# Mutating a minibinder against an XRE-family regulator

The starting design is a 90-residue helical minibinder with no reliably predicted way of sitting on its target, a putative XRE-family transcriptional regulator from Actinomycetes.

Target: MADSDGGMPDLAERLDHLFRTVPRPGGRGLWSNEQASVELARQGTPMSAAYLSQLRNGKRDNPSARHLNALASLFAVPISYFFDSDTADKINNDLRLLSAIRDSDVQAIALRAHGLSPDGLASVKGIIDHIRKVEQLPDEGDPTDDVDQDPPSRPE

Starting binder: SDDEGDSEESRERRRLRAEGVARFDEISNDPNSSFEDLLLFIAAHVALVGDDEALDFFIVRFRLQRRISDGDEEAEEQLERLKEDYLALN

Co-folded model of the target and the binder:
Amino acid sequence: MADSDGGMPDLAERLDHLFRTVPRPGGRGLWSNEQASVELARQGTPMSAAYLSQLRNGKRDNPSARHLNALASLFAVPISYFFDSDTADKINNDLRLLSAIRDSDVQAIALRAHGLSPDGLASVKGIIDHIRKVEQLPDEGDPTDDVDQDPPSRPE
Amino acid sequence: SDDEGDSEESRERRRLRAEGVARFDEISNDPNSSFEDLLLFIAAHVALVGDDEALDFFIVRFRLQRRISDGDEEAEEQLERLKEDYLALN
């Protein structure tokens, strides 16, 4: 049985996800390692672009608490994002949903639903939940816990 | 007179941005509102504004909200700058 390395084994994945999903303030695209390095230095916690690359690919897995605080601040997440899997999953699911809004079909549905009564919205949610179950999509869940990949059976 | 089409379009877009900032604040501060209410508002409003900058703003705005709820004063200052930059867009 291989020993765990004792660090934060999900750190690289969580940090890389932030780099790939969180835009820079002002809508100017995502952070590159170099852009992040410059801003971190300006904020008082310098980290080289090479060091950021090594954290993102897992070649380094034990940053100091000061470095983690600076990274959390850069991406506007709580520091617990890097430590607590429930927090990370919740924030990642929120980001996934917000990013899905770029889809024009999702936006069109939202326009049609906005302004419905609470009962009307509950009905729409129920229909969507039903379709998601038919398509075997997850509701809320740890990705390692409850992903079911069985193909659907078709009635006649 | 007001016959400049792109000027009128730019004024409407700026009005929508200001409305979106104010409405997000109202919904996020309402104890009766849920995350789903906020997400629905964001999706509908991004469709009205019609640009990627609106969604990018709300992604960062939402994440700052979590830190502000924890009493983080730096997040409040970051939010103020974020709003100013966003409202200055055409």

All structures and effects described here come from computational prediction of the interface, not from measurement. Each mutant is built on, and compared with, the best design so far, called the reference. Mutations are always in the binder.

## D85E

Judged against the starting design, D85E confers essentially no change in predicted binding. The longer acid, on binder helix 4, finds no lasting partner on the target, and it is not kept.

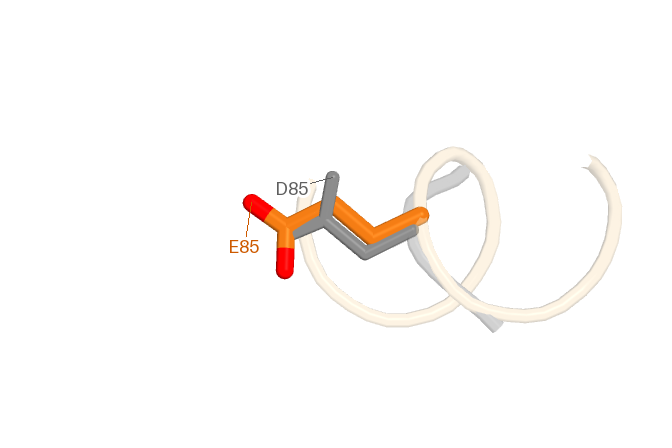
D85E, with the old binder laid onto the new pose and no target residue near enough to draw; close-ups show old side chains gray, new ones orange and target residues blue. Dashes in these pictures mark polar contacts in a single prediction; the text counts only contacts that most of the models share.

## F62Y/D72E

F62Y/D72E produces far tighter predicted binding, and the binder now has a defined pose. Y62, on helix 3, lies against target D94 and L98 and hydrogen-bonds to D94, which phenylalanine's side chain cannot do. E72, in the following loop, only grazes target P78. The tyrosine looks the likelier cause, but neither mutation is tested alone. Both enter the reference.

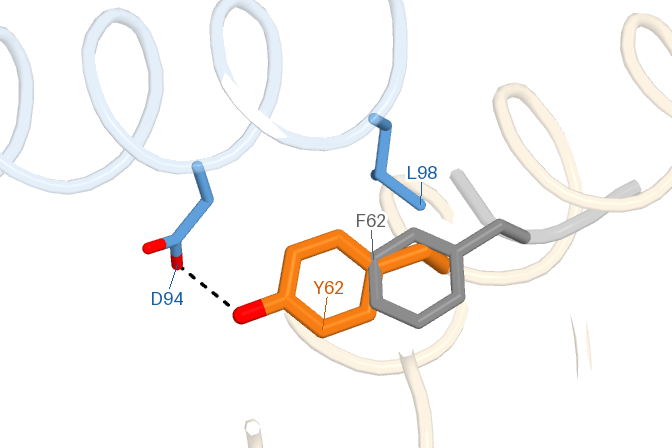
F62Y with target D94 and L98.

## L40I

The predicted verdict on L40I is detrimental. L40, on helix 2, rests against target A110 and L121, whereas isoleucine merely brushes A110 and K125. Moving the branch toward the backbone probably spoils the fit, so leucine stays.

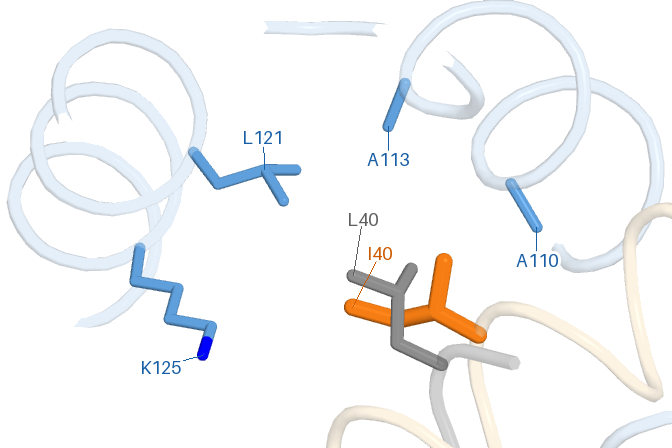
L40I with target A110, A113, L121 and K125.

## I68L

I68L confers improved predicted binding and joins the reference. Neither side chain at this helix 3 position keeps in touch with the target, and the only new encounter, binder R66 near target K90, pairs like charges. The contacts do not explain the gain.

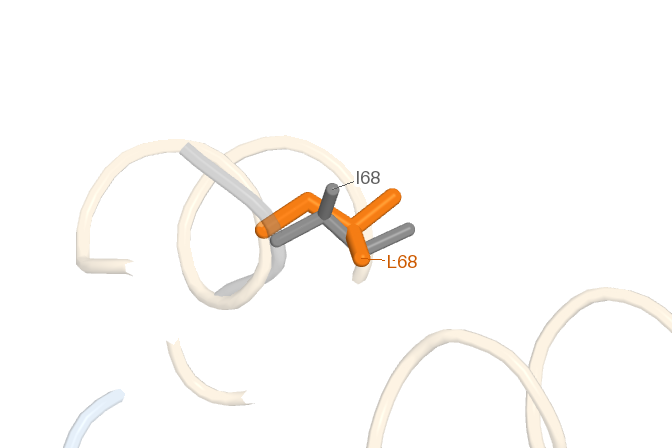
I68L, with no target residue near enough to draw.

## L55R

L55R produces far looser predicted binding. L55, on helix 3, nestles against target I101 and R102, and with arginine the pose becomes uncertain. Trading a hydrophobic contact for a positive charge beside R102 is the likely problem.

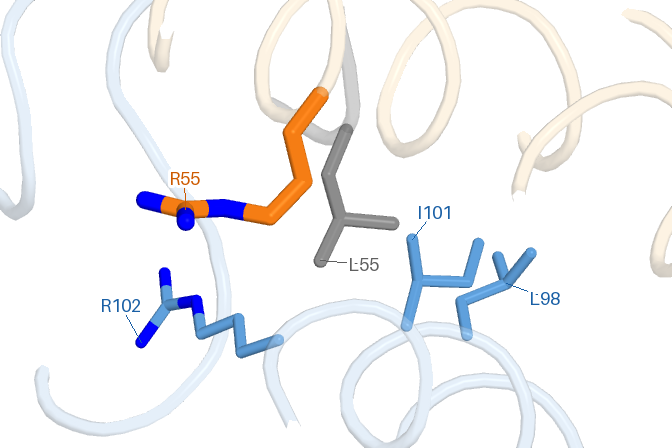
L55R with target L98, I101 and R102.

## D56P

D56P is predicted to be strongly detrimental. Proline touches target P23 but gives up aspartate's salt bridge to target R102, and it may distort helix 3. New contacts form elsewhere, including binder F35 with target L98, but binder D37 loses its salt bridge to target K125, Y62 leaves target L98, and R63 leaves target V22.

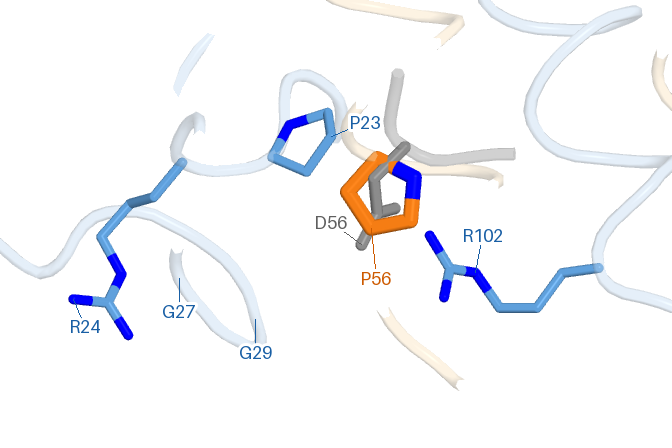
D56P with target P23, R24, G27, G29 and R102.

## A43V/R66S

A43V/R66S confers greatly diminished predicted binding, and no dependable pose remains. In the reference, A43 on helix 2 sits against target I101, and R66 on helix 3 leans on target K90 despite their shared charge. Valine may crowd the first site or serine may leave a gap at the second; this mutant cannot separate the two.

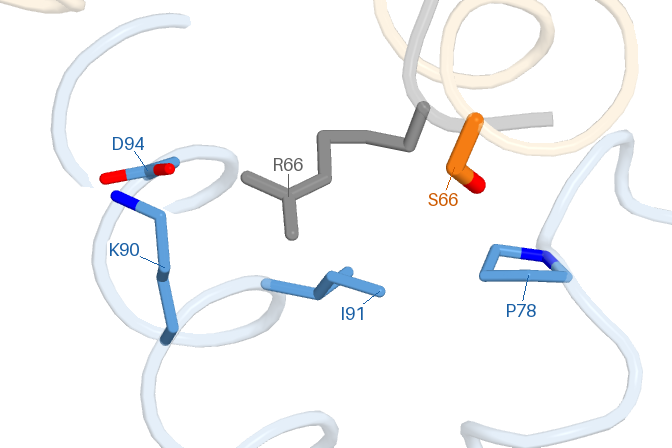
R66S with target P78, K90, I91 and D94.

## I59F

I59F produces much looser predicted binding. I59, on helix 3, only skims target T21, L95, L98 and R102, while phenylalanine presses on V22, P23, L95 and L98. Yet binder Y62 and R63 lose their contacts with target L98 and V22 respectively, and the salt bridge to target K125 passes from binder D37 to E36. The ring seems to make its contacts at its neighbors' expense.

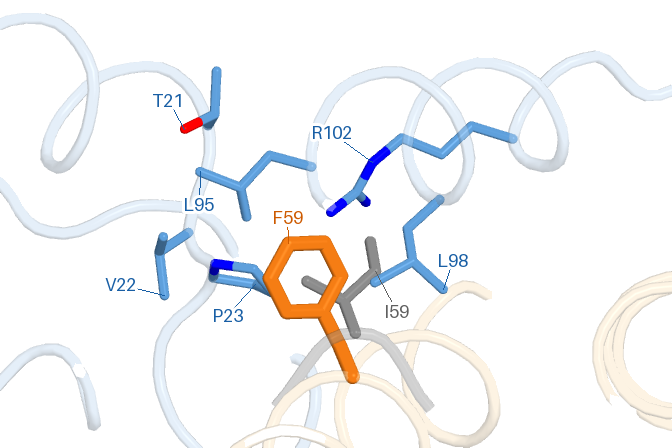
I59F with target T21, V22, P23, L95, L98 and R102.

## A47W

A47W comes out as inconsequential for predicted binding. A47, on helix 2, meets target Q107 and L111; tryptophan keeps both and reaches A108 as the pose shifts. The bulk is accommodated without clear benefit, and the reference keeps alanine.

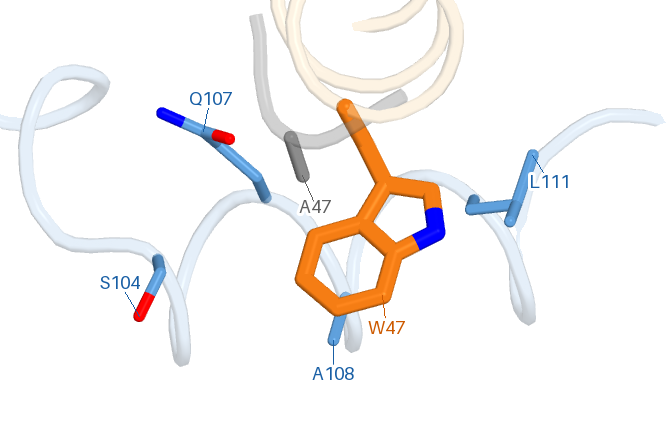
A47W with target S104, Q107, A108 and L111.

## A43Y

A43Y confers sharply diminished predicted binding. Where alanine fits against target I101, tyrosine leaves the binder without a settled placement. The helices probably approach too closely here to admit a ring.

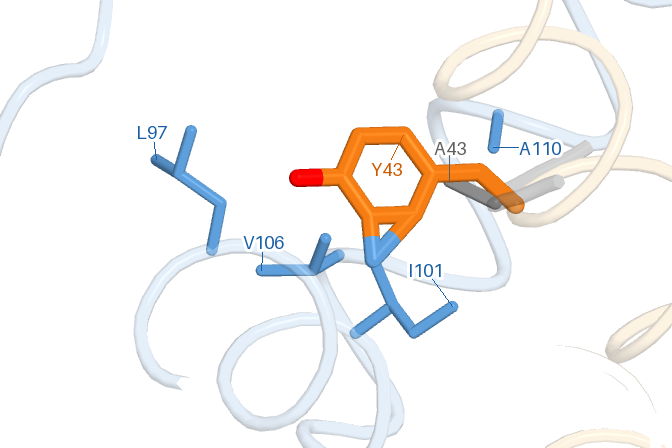
A43Y with target L97, I101, V106 and A110.

## R63K

R63K produces looser predicted binding. R63, on helix 3, lies along target V22, A76 and L95 and hydrogen-bonds to the backbone of F75. Lysine retains only A76 and L95, although binder F35 picks up target L98. It apparently brings the same charge into a largely nonpolar pocket with less to compensate.

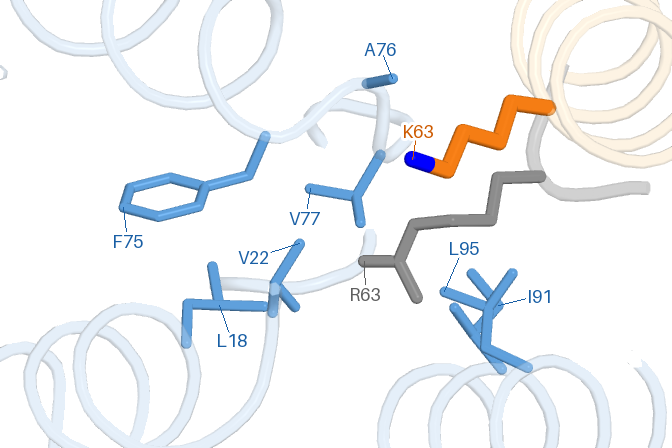
R63K with target L18, V22, F75, A76, V77, I91 and L95.

## A43N

The prediction for A43N is strongly detrimental, again with no trustworthy pose. Asparagine is smaller than tyrosine, but still larger than alanine, and polar beside target I101. Every replacement here adds bulk, which suggests a tight space.

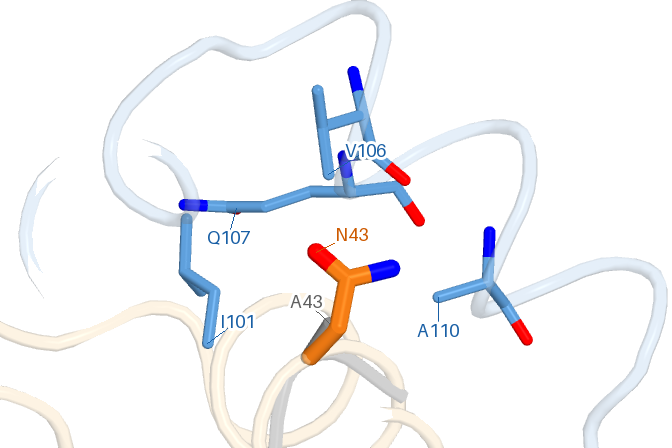
A43N laid onto the earlier design's pose, with target I101, V106, Q107 and A110.

## A47I

A47I confers greatly diminished predicted binding. Alanine's contacts with target Q107 and L111 give way to an uncertain pose. Size alone cannot be the reason, since tryptophan is tolerated; perhaps isoleucine's branch, so near the backbone, cannot turn away from the target.

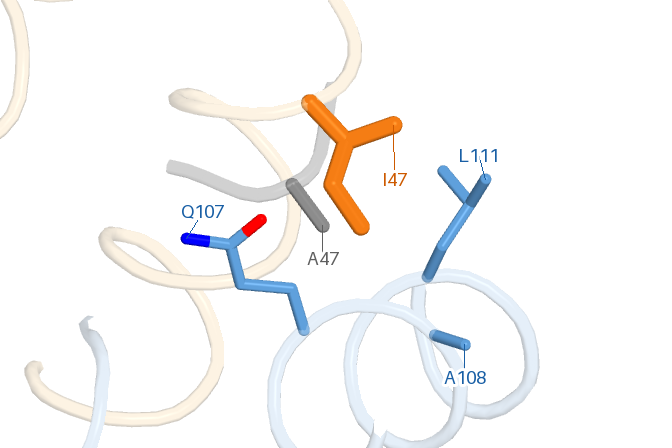
A47I with target Q107, A108 and L111.

## D56Y

D56Y produces far looser predicted binding, with no well-defined pose. Like proline, tyrosine removes the charge that pairs with target R102. Two such different replacements faring badly suggests that the salt bridge matters.

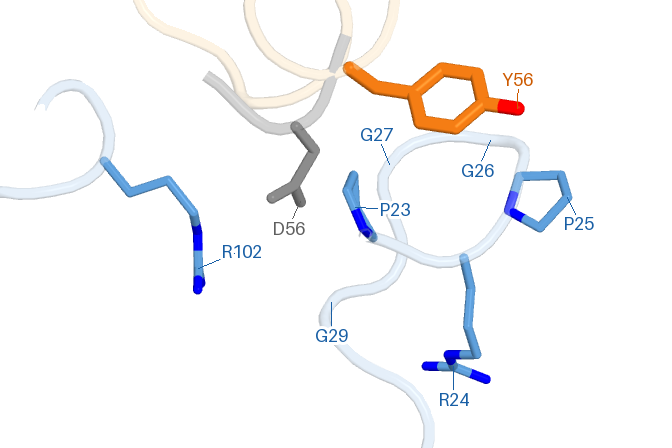
D56Y with target R102 and the P23–G29 loop.

## R66I

R66I is predicted to be detrimental. Isoleucine removes the like-charge approach to target K90 and contacts P78 and I91 instead, which sounds favorable, but binder D37 loses its salt bridge to target K125. The local contacts do not account for the decline, and arginine stays.

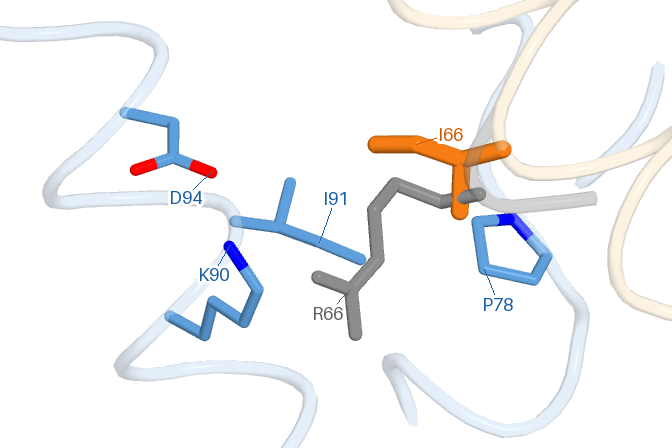
R66I with target P78, K90, I91 and D94.

## F35N

F35N confers much weaker predicted binding. The ring of F35, on helix 2, rests on target D94, whereas asparagine holds no steady contact. The pose shifts, binder Y62 loses its hydrogen bond to D94, and binder R63 lets go of target V22 and the F75 backbone. F35 probably helps position both helices.

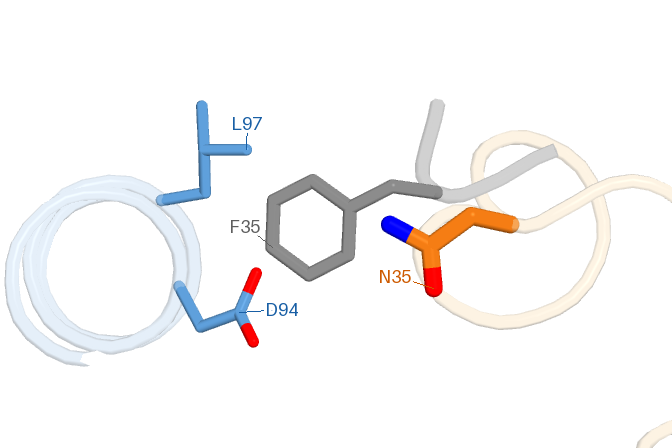
F35N with target D94 and L97.

## R63L

R63L produces far tighter predicted binding and becomes the reference. Leucine gives up the hydrogen bond to the target F75 backbone, but keeps V22, A76 and L95 and adds V77. This nonpolar pocket appears to prefer a compact hydrocarbon to either positive side chain. Helix 2 gains too: binder F35 reaches target L98, A44 meets target L111, and E36 pairs with target K125.

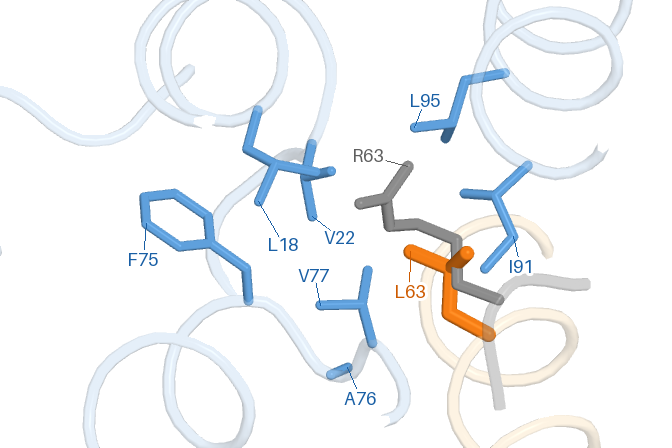
R63L with target L18, V22, F75, A76, V77, I91 and L95.

## L63Y

Against the new reference, L63Y is predicted to be strongly detrimental. Tyrosine contacts target A76, I91 and L95 and hydrogen-bonds to the backbone of the latter two, but loses V22 and V77. Binder D70 and E72 also part from target P78, and E72 loses its hydrogen bond to the target I79 backbone. The ring is probably too long, levering the end of helix 3 away.

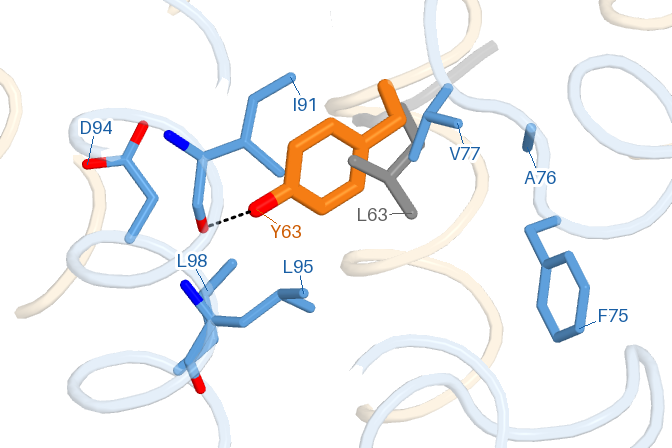
L63Y with target F75, A76, V77, I91, D94, L95 and L98.

## The final design

The best design carries F62Y/R63L/I68L/D72E. Its interface is confidently modelled, and its predicted binding is far better than that of the start.

Final binder: SDDEGDSEESRERRRLRAEGVARFDEISNDPNSSFEDLLLFIAAHVALVGDDEALDFFIVRYLLQRRLSDGEEEAEEQLERLKEDYLALN

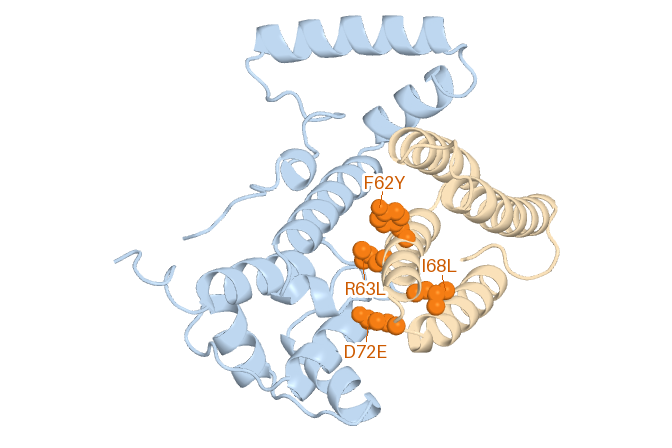
The final complex, with the target pale blue, the binder pale orange and side chains that differ from the start as orange spheres.

## What this target wants

The predictions favor two binder helices laid across a mostly hydrophobic surface. On helix 2, they favor aromatic F35 against target D94, L97 and L98, leucine at 40 against target A110, and alanine at 43 against target I101, which binder I42 also touches. On helix 3, they favor L55 against target I101 and R102, I59 against target P23 and L98, and above all leucine at 63 in the pocket formed by target V22, A76, V77 and L95.

Polar contacts border this core. An acid at binder 56 is favored opposite target R102, and the model pairs binder E36 with target K125 and Y62 with target D94. Binder R67, D70 and E72 hydrogen-bond along target V77–S80, though their individual contributions are untested. Binder L68 and R66 are favored over isoleucine for reasons the contacts leave unclear.

The predictions disfavor added bulk at binder 43, isoleucine at 40 or 47, positive charge at 55 or 63, aromatic rings at 59 or 63, and loss of the ring at 35 or the acid at 56. Extra local contacts tend not to pay when they unseat the rest of the interface.